Client: The target is replication protein RepA from a Candidatus Lokiarchaeota archaeon: MEENRDNQKISAKRVMIKDLKKMEIGSQVQITGFVKGNIEEEKILLDDRTGEITIDIKKLKFPFKTDDLINVFAKVKPTMEGEKKLEAIFFQDMSNLNFDHFQKLYDVKKELTK

The starting nanobody, numbered sequentially, is: QVQLQESGGGLVQAGGSLRLSCAASGRTSNLYIMGWFRQAPGKEREFVATIRLRSGRAYYTDSVKGRFTISRDNAKNTVYLQMNSLKPDDTAVYYCAAVEVAPEDEEYLSITYYWGQGTQVTVSS

Predicted structure:
């Protein structure tokens, strides 16, 4: 049988930061937002206009600058204090995305699923 | 699915050059990144180079900058690694890798990683 590495698939739910506290530990999320800072090359601050959140990027190459628009795939992990943190898996350049239209679509979909 | 087929590996003397090719076939329309990793005996697999298929922007590990060049041919769904000024330390199995980013439904995107079988590069002193 083939090794697990040959066909790894990661599914991640689109979430805005305002809705992130609803996500379970172990969940995989994707958050689209603007880079607002890099902390000691181990964490980034991401702002999606609904909030800001620190994302752990240890061991990942991070070739983006402040104010770049990116999509971050991350896993929700527990902290030692029992809270939640995000650990990055993958980054996607979103510089061609119309963020205002993206955000309106997210809000419409959220209203339709109430 | 996506299949990756490497070619171009072989034996070369130090200071020489090789060009590796990786052809992608199958459902390739959502491929986002292709690239190369390598694994020397007794070592962990390490990143060598990647290229973003839409923009052509490339990234390299420090030890190969200035010697290796990654490029793509969109018409052939193929990426290349031109390896110049080869050193014995470059000896490894070179793996092609691809990352697909595709919608599953309205709320989910999937990342799928594909790997080739690898091609041996041996650089003699």
């Amino acid at each position: 049988m083939e090794e697990n590495r040959d066909n790894q698939k990661i599914s991640a739910k689109r979430v805005m930061i305002k809705d992130l506290k609803k996500m379970e530990i172990g969940s995989q999320v994707q958050i689209t937002g603007f880079v607002k800072g890099n902390i000691e090359e181990e964490k980034i601050l991401l702002d999606d206009r609904t909030g800001e959140i620190t994302i752990d990027i240890k061991k990942l190459k991070f070739p983006f600058k402040t104010d770049d628009l990116i999509n971050v795939f991350a896993k929700v992990k527990p902290t030692m204090e029992g809270e939640k943190k995000l650990e990055a898996i993958f980054f996607q350049d979103m510089s061609n995305l119309n963020f205002d239209h993206f955000q309106k679509l997210y809000d419409v979909k959220k209203e339709l699923t109430k | 699915q996506v299949q990756l087929q490497e070619s171009g590996g072989g034996l070369v003397q130090a200071g020489g050059s090789l060009r590796l090719s990786c052809a992608a076939s199958g459902r390739t329309s959502n491929l986002y990144i292709m690239g190369w990793f390598r694994q020397a005996p007794g070592k962990e697999r390490e990143f060598v180079a990647t290229i973003r298929l839409r923009s052509g922007r490339a990234y390299y590990t420090d030890s190969v900058k200035g010697r290796f060049t990654i490029s793509r041919d969109n018409a052939k769904n193929t990426v290349y690694l031109q390896m110049n000024s080869l050193k014995p330390d470059d000896t490894a199995v070179y793996y092609c890798a691809a990352v697909e980013v595709a919608p599953e439904d309205e709320e989910y995107l999937s990342i799928t990683y594909y790997w080739g079988q690898g091609t041996q590069v041996t650089v003699s002193s």

Consultant: All structures and binding effects here are model predictions, not experimental findings.

Client: Is a variant with Y59W in CDR2, plus E107R and I111M in CDR3, worth pursuing?

Consultant: No, it is predicted to bind worse. Originally, Y59 meets target P63, while E107 and I111 make backbone hydrogen bonds to target R14 and I10. The variant has no reliable placement, and no single mutation can be blamed.

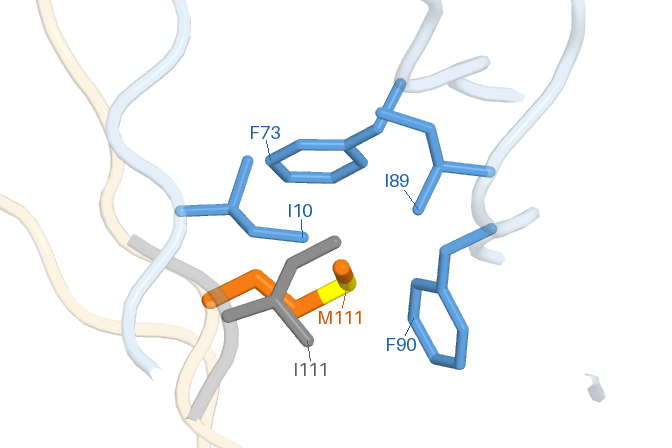
I111M near target I10, F73 and F90, with the old side chain gray, the new orange and target residues blue. Only one of the repeated predictions is pictured each time, with dashes for its possible hydrogen bonds; some don't hold up in repeat predictions, and the text doesn't count them.

Client: What is the impact of V99F in CDR3?

Consultant: Predicted binding strength decreases. V99 rests against target F90, and with phenylalanine the model cannot settle on a complex. The ring may be too bulky.

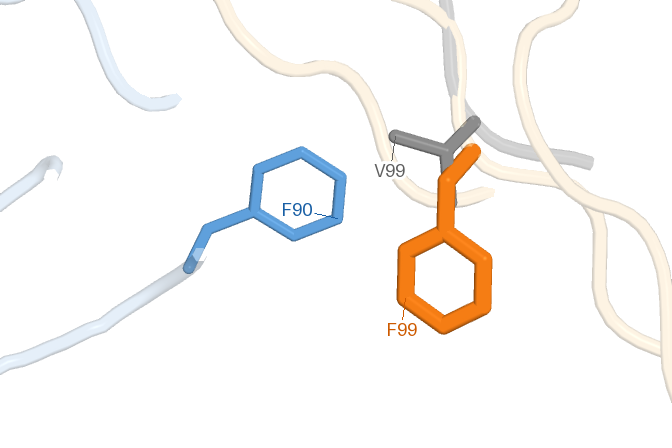
V99F beside target F90.

Client: How does Y108F in CDR3 compare with the incumbent?

Consultant: It is predicted to bind about as well, so the incumbent stays. Tyrosine lies along target S11, A12 and K13. Phenylalanine keeps the latter two, suggesting the hydroxyl adds little.

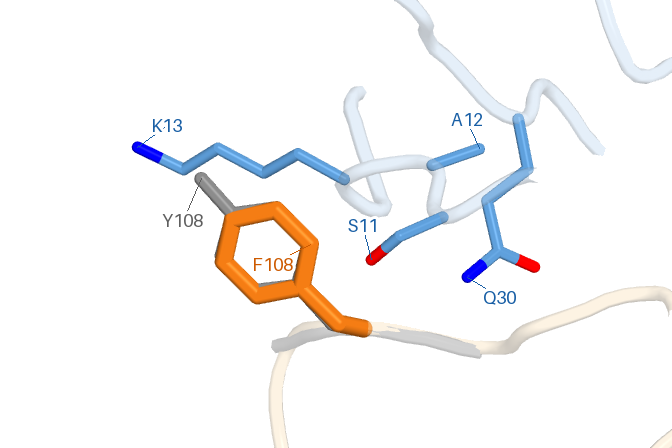
Y108F with target S11, A12 and K13.

Client: I'm thinking about I33L in CDR1 with I111P and Y114H in CDR3. Worth it?

Consultant: Probably not; predicted binding falls sharply. I33 and I111 touch target F90, Y114 grazes target N7, and the variant's position is uncertain. Proline lacks an amide hydrogen and could disrupt backbone pairing with target I10.

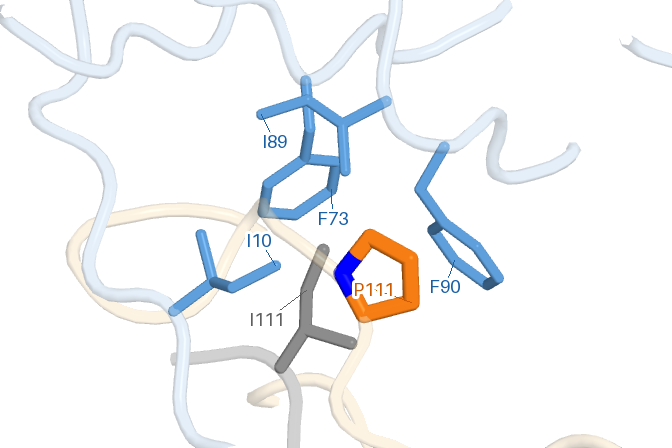
I111P, overlaid on the earlier design's pose, near target I10, F73 and F90.

Client: Is Y59W with V101I in CDR3 worth pursuing?

Consultant: Yes, it is predicted to bind better and becomes the incumbent. Tryptophan keeps tyrosine's contact with target P63, while the longer isoleucine reaches target Q92 as well as F90. Either could help by burying more surface.

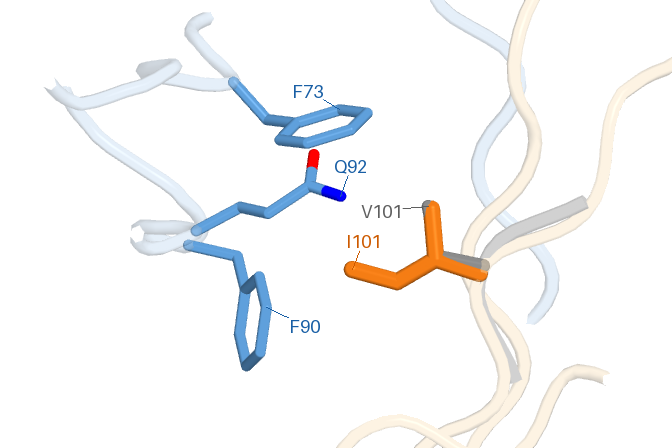
V101I with target F73, F90 and Q92.

Client: What do R57Y in CDR2 and Y108P do?

Consultant: Predicted binding drops steeply. R57 hydrogen-bonds to target P63's backbone and Y108 covers target S11 to K13, but the variant finds no dependable fit. Proline may distort the stretch of CDR3 that follows the target's strand.

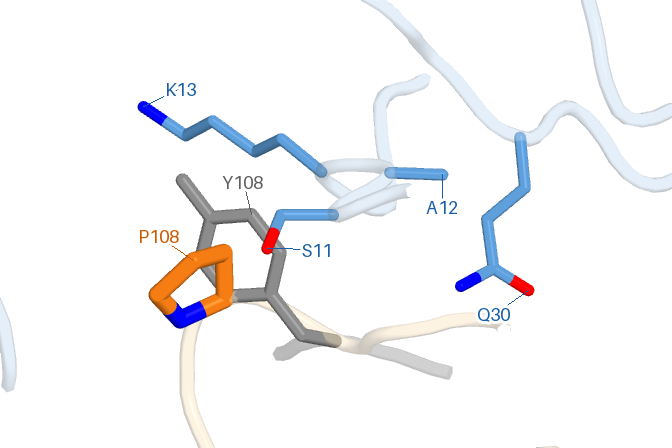
Y108P near target S11, A12 and K13.

Client: How does Y32S in CDR1 compare?

Consultant: It is predicted to bind far more weakly. Tyrosine sits against target F90 and Q92 and hydrogen-bonds to target D93's backbone. Serine, apparently too short, holds no lasting contact.

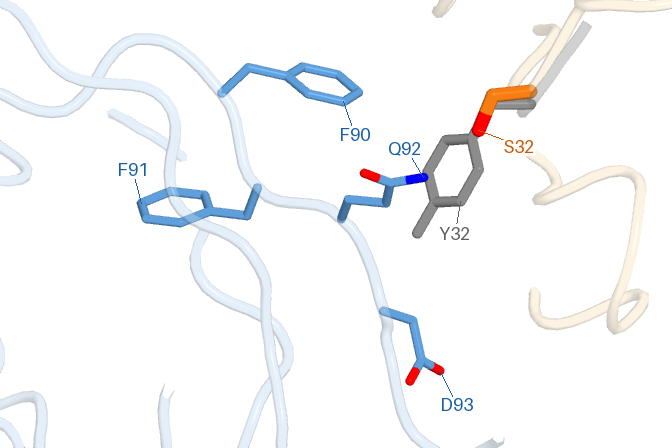
Y32S with target F90, Q92 and D93.

Client: Would Y32H with Y113F in CDR3 be worth it?

Consultant: Probably not; a large fall is predicted. Y113 touches target Q8 and pairs with its backbone, and the variant cannot be placed with confidence. Histidine may not reproduce Y32's reach to target D93, though either mutation could be responsible.

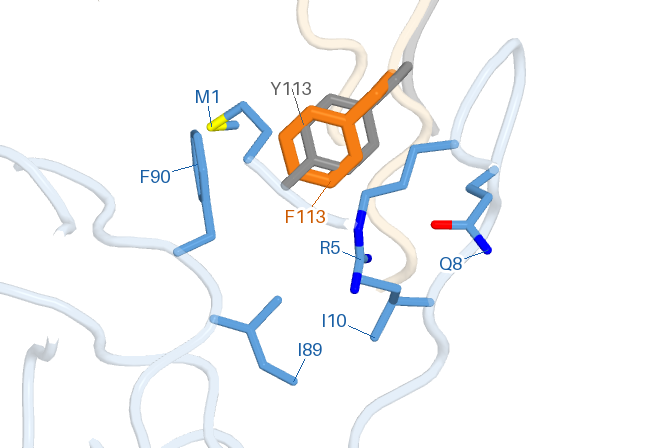
Y113F near target Q8, I10 and F90.

Client: Is R52I in CDR2, with L109N and I111M in CDR3, worth pursuing?

Consultant: Yes, predicted binding improves, making this the incumbent. R52 has no stable partner, whereas isoleucine touches target D93, which now also forms a salt bridge with binder R57. N109 trades leucine's contact with target F73 for a hydrogen bond to target Q30, a natural pairing of amides. Flexible M111 adds side-chain contact with target I10 while keeping F73 and F90. Both retain their backbone bonds, and binder I101 and T112 gain target F73 and K9, respectively. The credit cannot be divided.

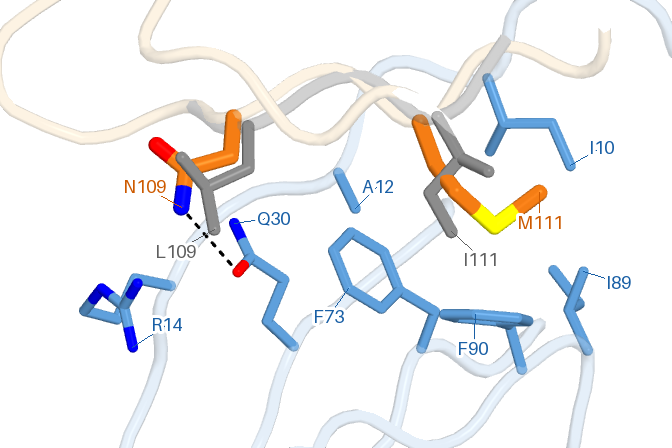
L109N and I111M with target I10, A12, Q30, F73 and F90.

Client: What is the impact of T112S and Y113H in CDR3?

Consultant: Predicted binding is essentially unaffected, so neither is kept. Serine only brushes target K9, which threonine leans on. Histidine preserves the backbone bond to target Q8, which needs no particular side chain.

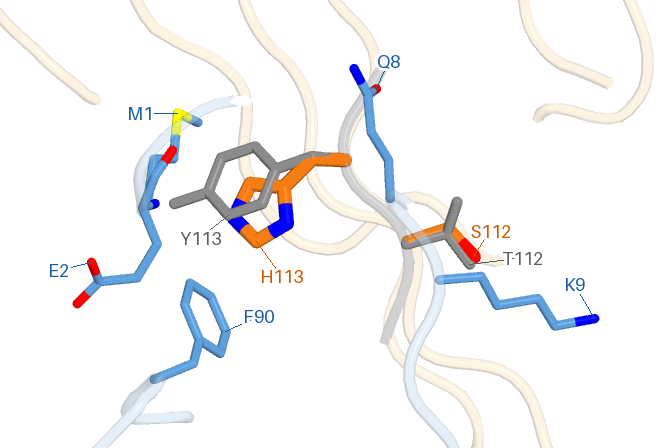
T112S and Y113H with target Q8 and K9.

Client: How does E106D in CDR3 compare?

Consultant: It is expected to bind much like the incumbent, which stays. The shorter acid loses the salt bridge to target K109 but touches it and hydrogen-bonds to it through the backbone, perhaps compensating.

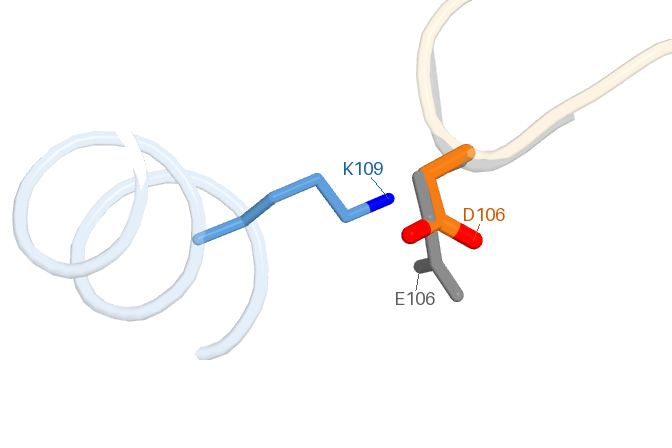
E106D beside target K109.

Client: What about reverting with W59Y, N109L and M111I?

Consultant: Probably not worth it; binding is predicted to fall. Tyrosine still meets target P63 and leucine regains target F73, but the Q30 hydrogen bond and side-chain contact with target I10 disappear. Binder I33, I101 and T112 also lose contacts. This supports the incumbent's three residues as a set.

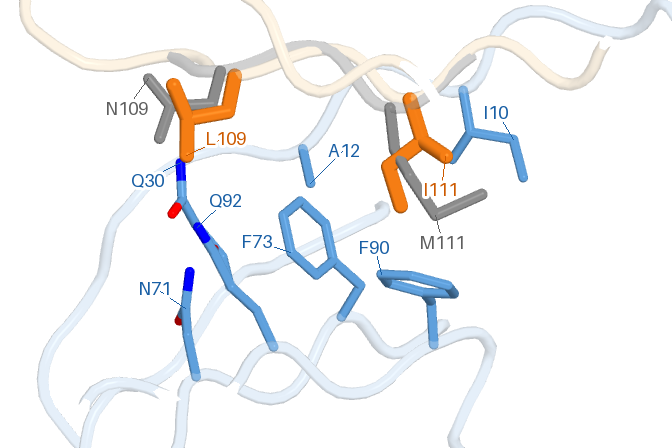
N109L and M111I with target I10, A12, Q30, F73 and F90.

Client: Is Y32F with I33V worth pursuing?

Consultant: No, it is predicted to bind much worse. Both still touch target F90, and F32 keeps target Q92, but without a hydroxyl it loses the bond to target D93. That is the likeliest cause, although I33V is untested alone and binder T112 also leaves target K9.

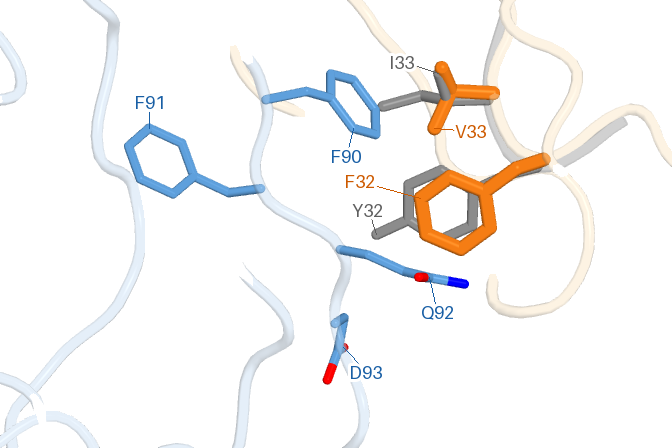
Y32F and I33V with target F90, Q92 and D93.

Client: What do W59R, I101F and E106P do?

Consultant: Predicted binding decreases greatly, with no trustworthy arrangement. The mutations replace the ring against target P63, the acid paired with target K109, and the isoleucine among target F73, F90 and Q92. Crowding at 101 is one possibility.

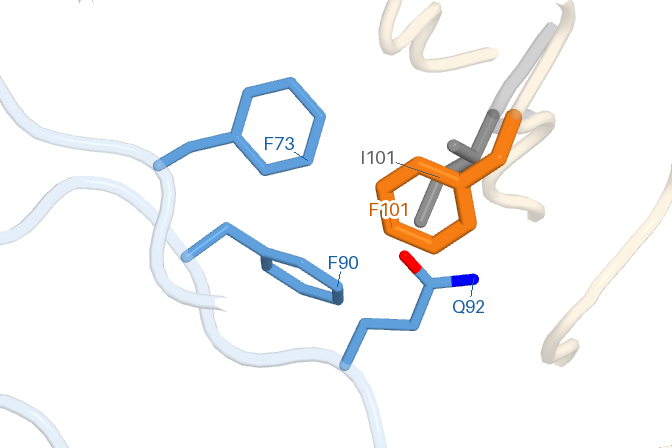
I101F near target F73, F90 and Q92.

Client: How does I33N compare?

Consultant: It is predicted to bind more tightly and becomes the incumbent. Isoleucine rests on target F90, while polar asparagine hardly reaches it. The contacts do not explain the gain.

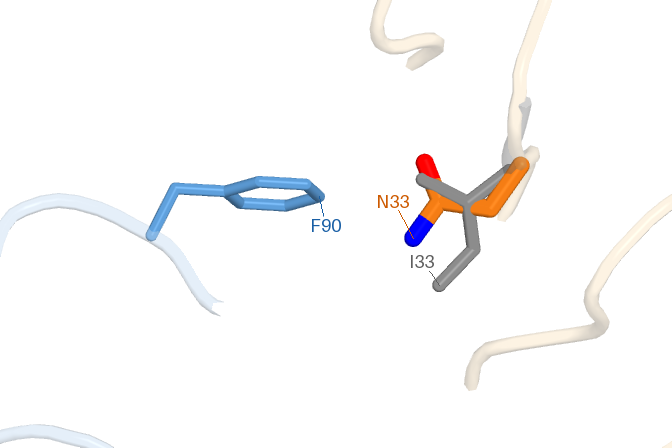
I33N beside target F90.

Client: I'm considering E104T, Y108A and M111Y, all in CDR3. Worth it?

Consultant: Probably not; a large loss is predicted. T104 drops the hydrogen bond to target S11, and A108 only skims the strand that tyrosine covers. Y111 gains a hydrogen bond to target Q28 but leaves target F90. Binder N109 picks up target F73, while Y113 loses its backbone bond to target Q8. Together, these changes seem to loosen CDR3's hold.

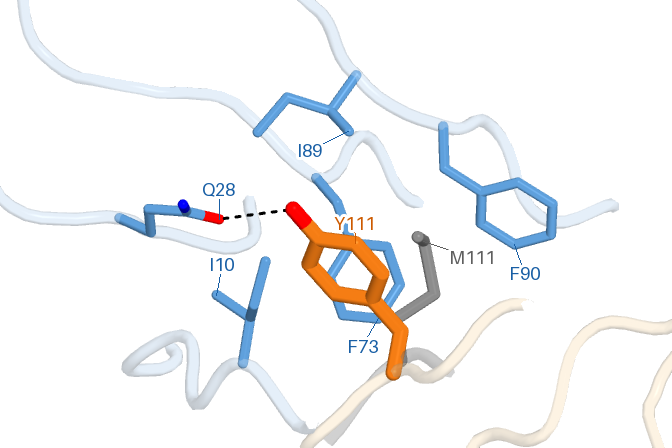
M111Y with target I10, Q28, F73, I89 and F90.

Client: Is Y32I with T112P and Y113F worth pursuing?

Consultant: No, predicted binding is far worse, and the pose is unresolved. Isoleucine cannot supply Y32's hydrogen bond to target D93. Proline replaces the threonine against target K9 and might disturb position 113's backbone pairing with target Q8.

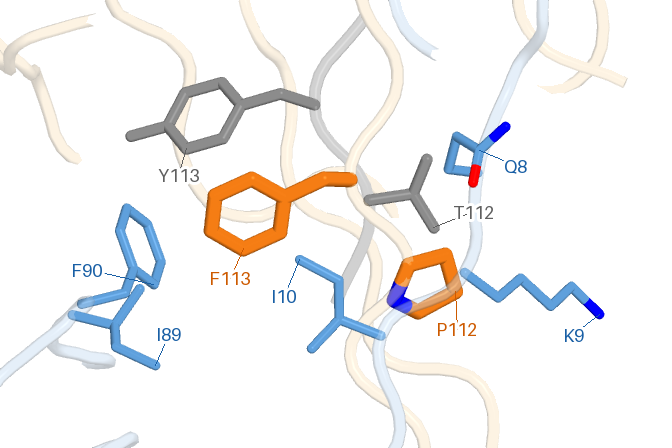
T112P and Y113F near target Q8, K9 and I10.

Client: What is the impact of Y32S with E104S?

Consultant: Predicted binding decreases sharply. S32 again loses tyrosine's contacts, and S104 no longer hydrogen-bonds to target S11. Binder Y108 and M111 lose target S11 and I89, respectively. New salt bridges, from binder R57 to target D68 and binder E107 to target K13, do not compensate. Y32S alone is already damaging, so E104S's share is unclear.

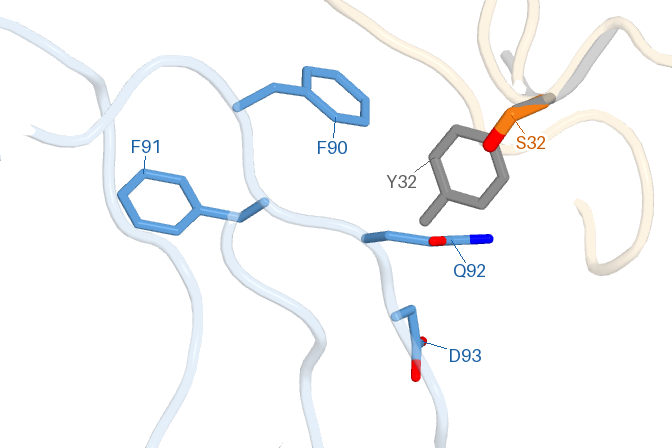
Y32S with target F90, Q92 and D93.

Client: Which design is best overall?

Consultant: The one carrying I33N, R52I, Y59W, V101I, L109N and I111M, predicted to bind far better than the start: QVQLQESGGGLVQAGGSLRLSCAASGRTSNLYNMGWFRQAPGKEREFVATIILRSGRAWYTDSVKGRFTISRDNAKNTVYLQMNSLKPDDTAVYYCAAVEIAPEDEEYNSMTYYWGQGTQVTVSS

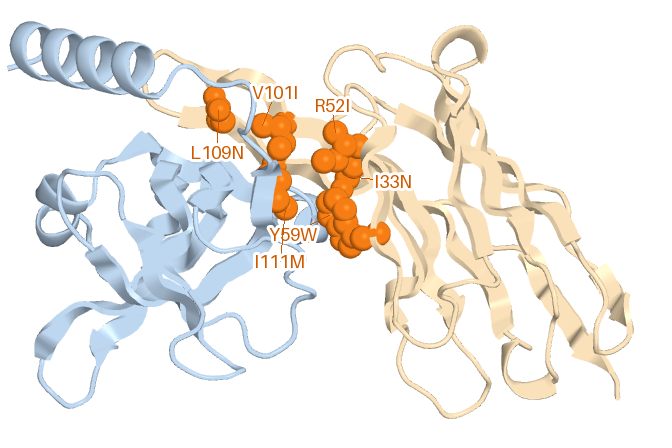
The final complex, with the target pale blue, the binder pale orange and mutated side chains as orange spheres.

Client: What does this target want from a binder?

Consultant: The predictions favor a CDR3 running alongside the target's strand, with binder positions 107, 109, 111 and 113 making backbone bonds to target R14, A12, I10 and Q8. An aromatic ring suits binder position 108.

Around target F73 and F90, they favor moderately sized hydrophobic side chains: binder V99, I101 and M111. Binder Y32 appears central, offering a ring to target F90 and Q92 and a hydroxyl to D93, while its neighbor at 33 does better as asparagine. Binder I52 by target D93, W59 on target P63 and N109 facing target Q30 are favored too, though only as parts of combinations. Binder positions 106, 112 and 113 tolerate the modest changes E106D, T112S and Y113H.

The predictions argue against replacing Y32 or putting phenylalanine at 99. Less certainly, since these come only in combinations, they disfavor prolines in this stretch of CDR3, arginine at 107 and aromatic rings at 101 or 111.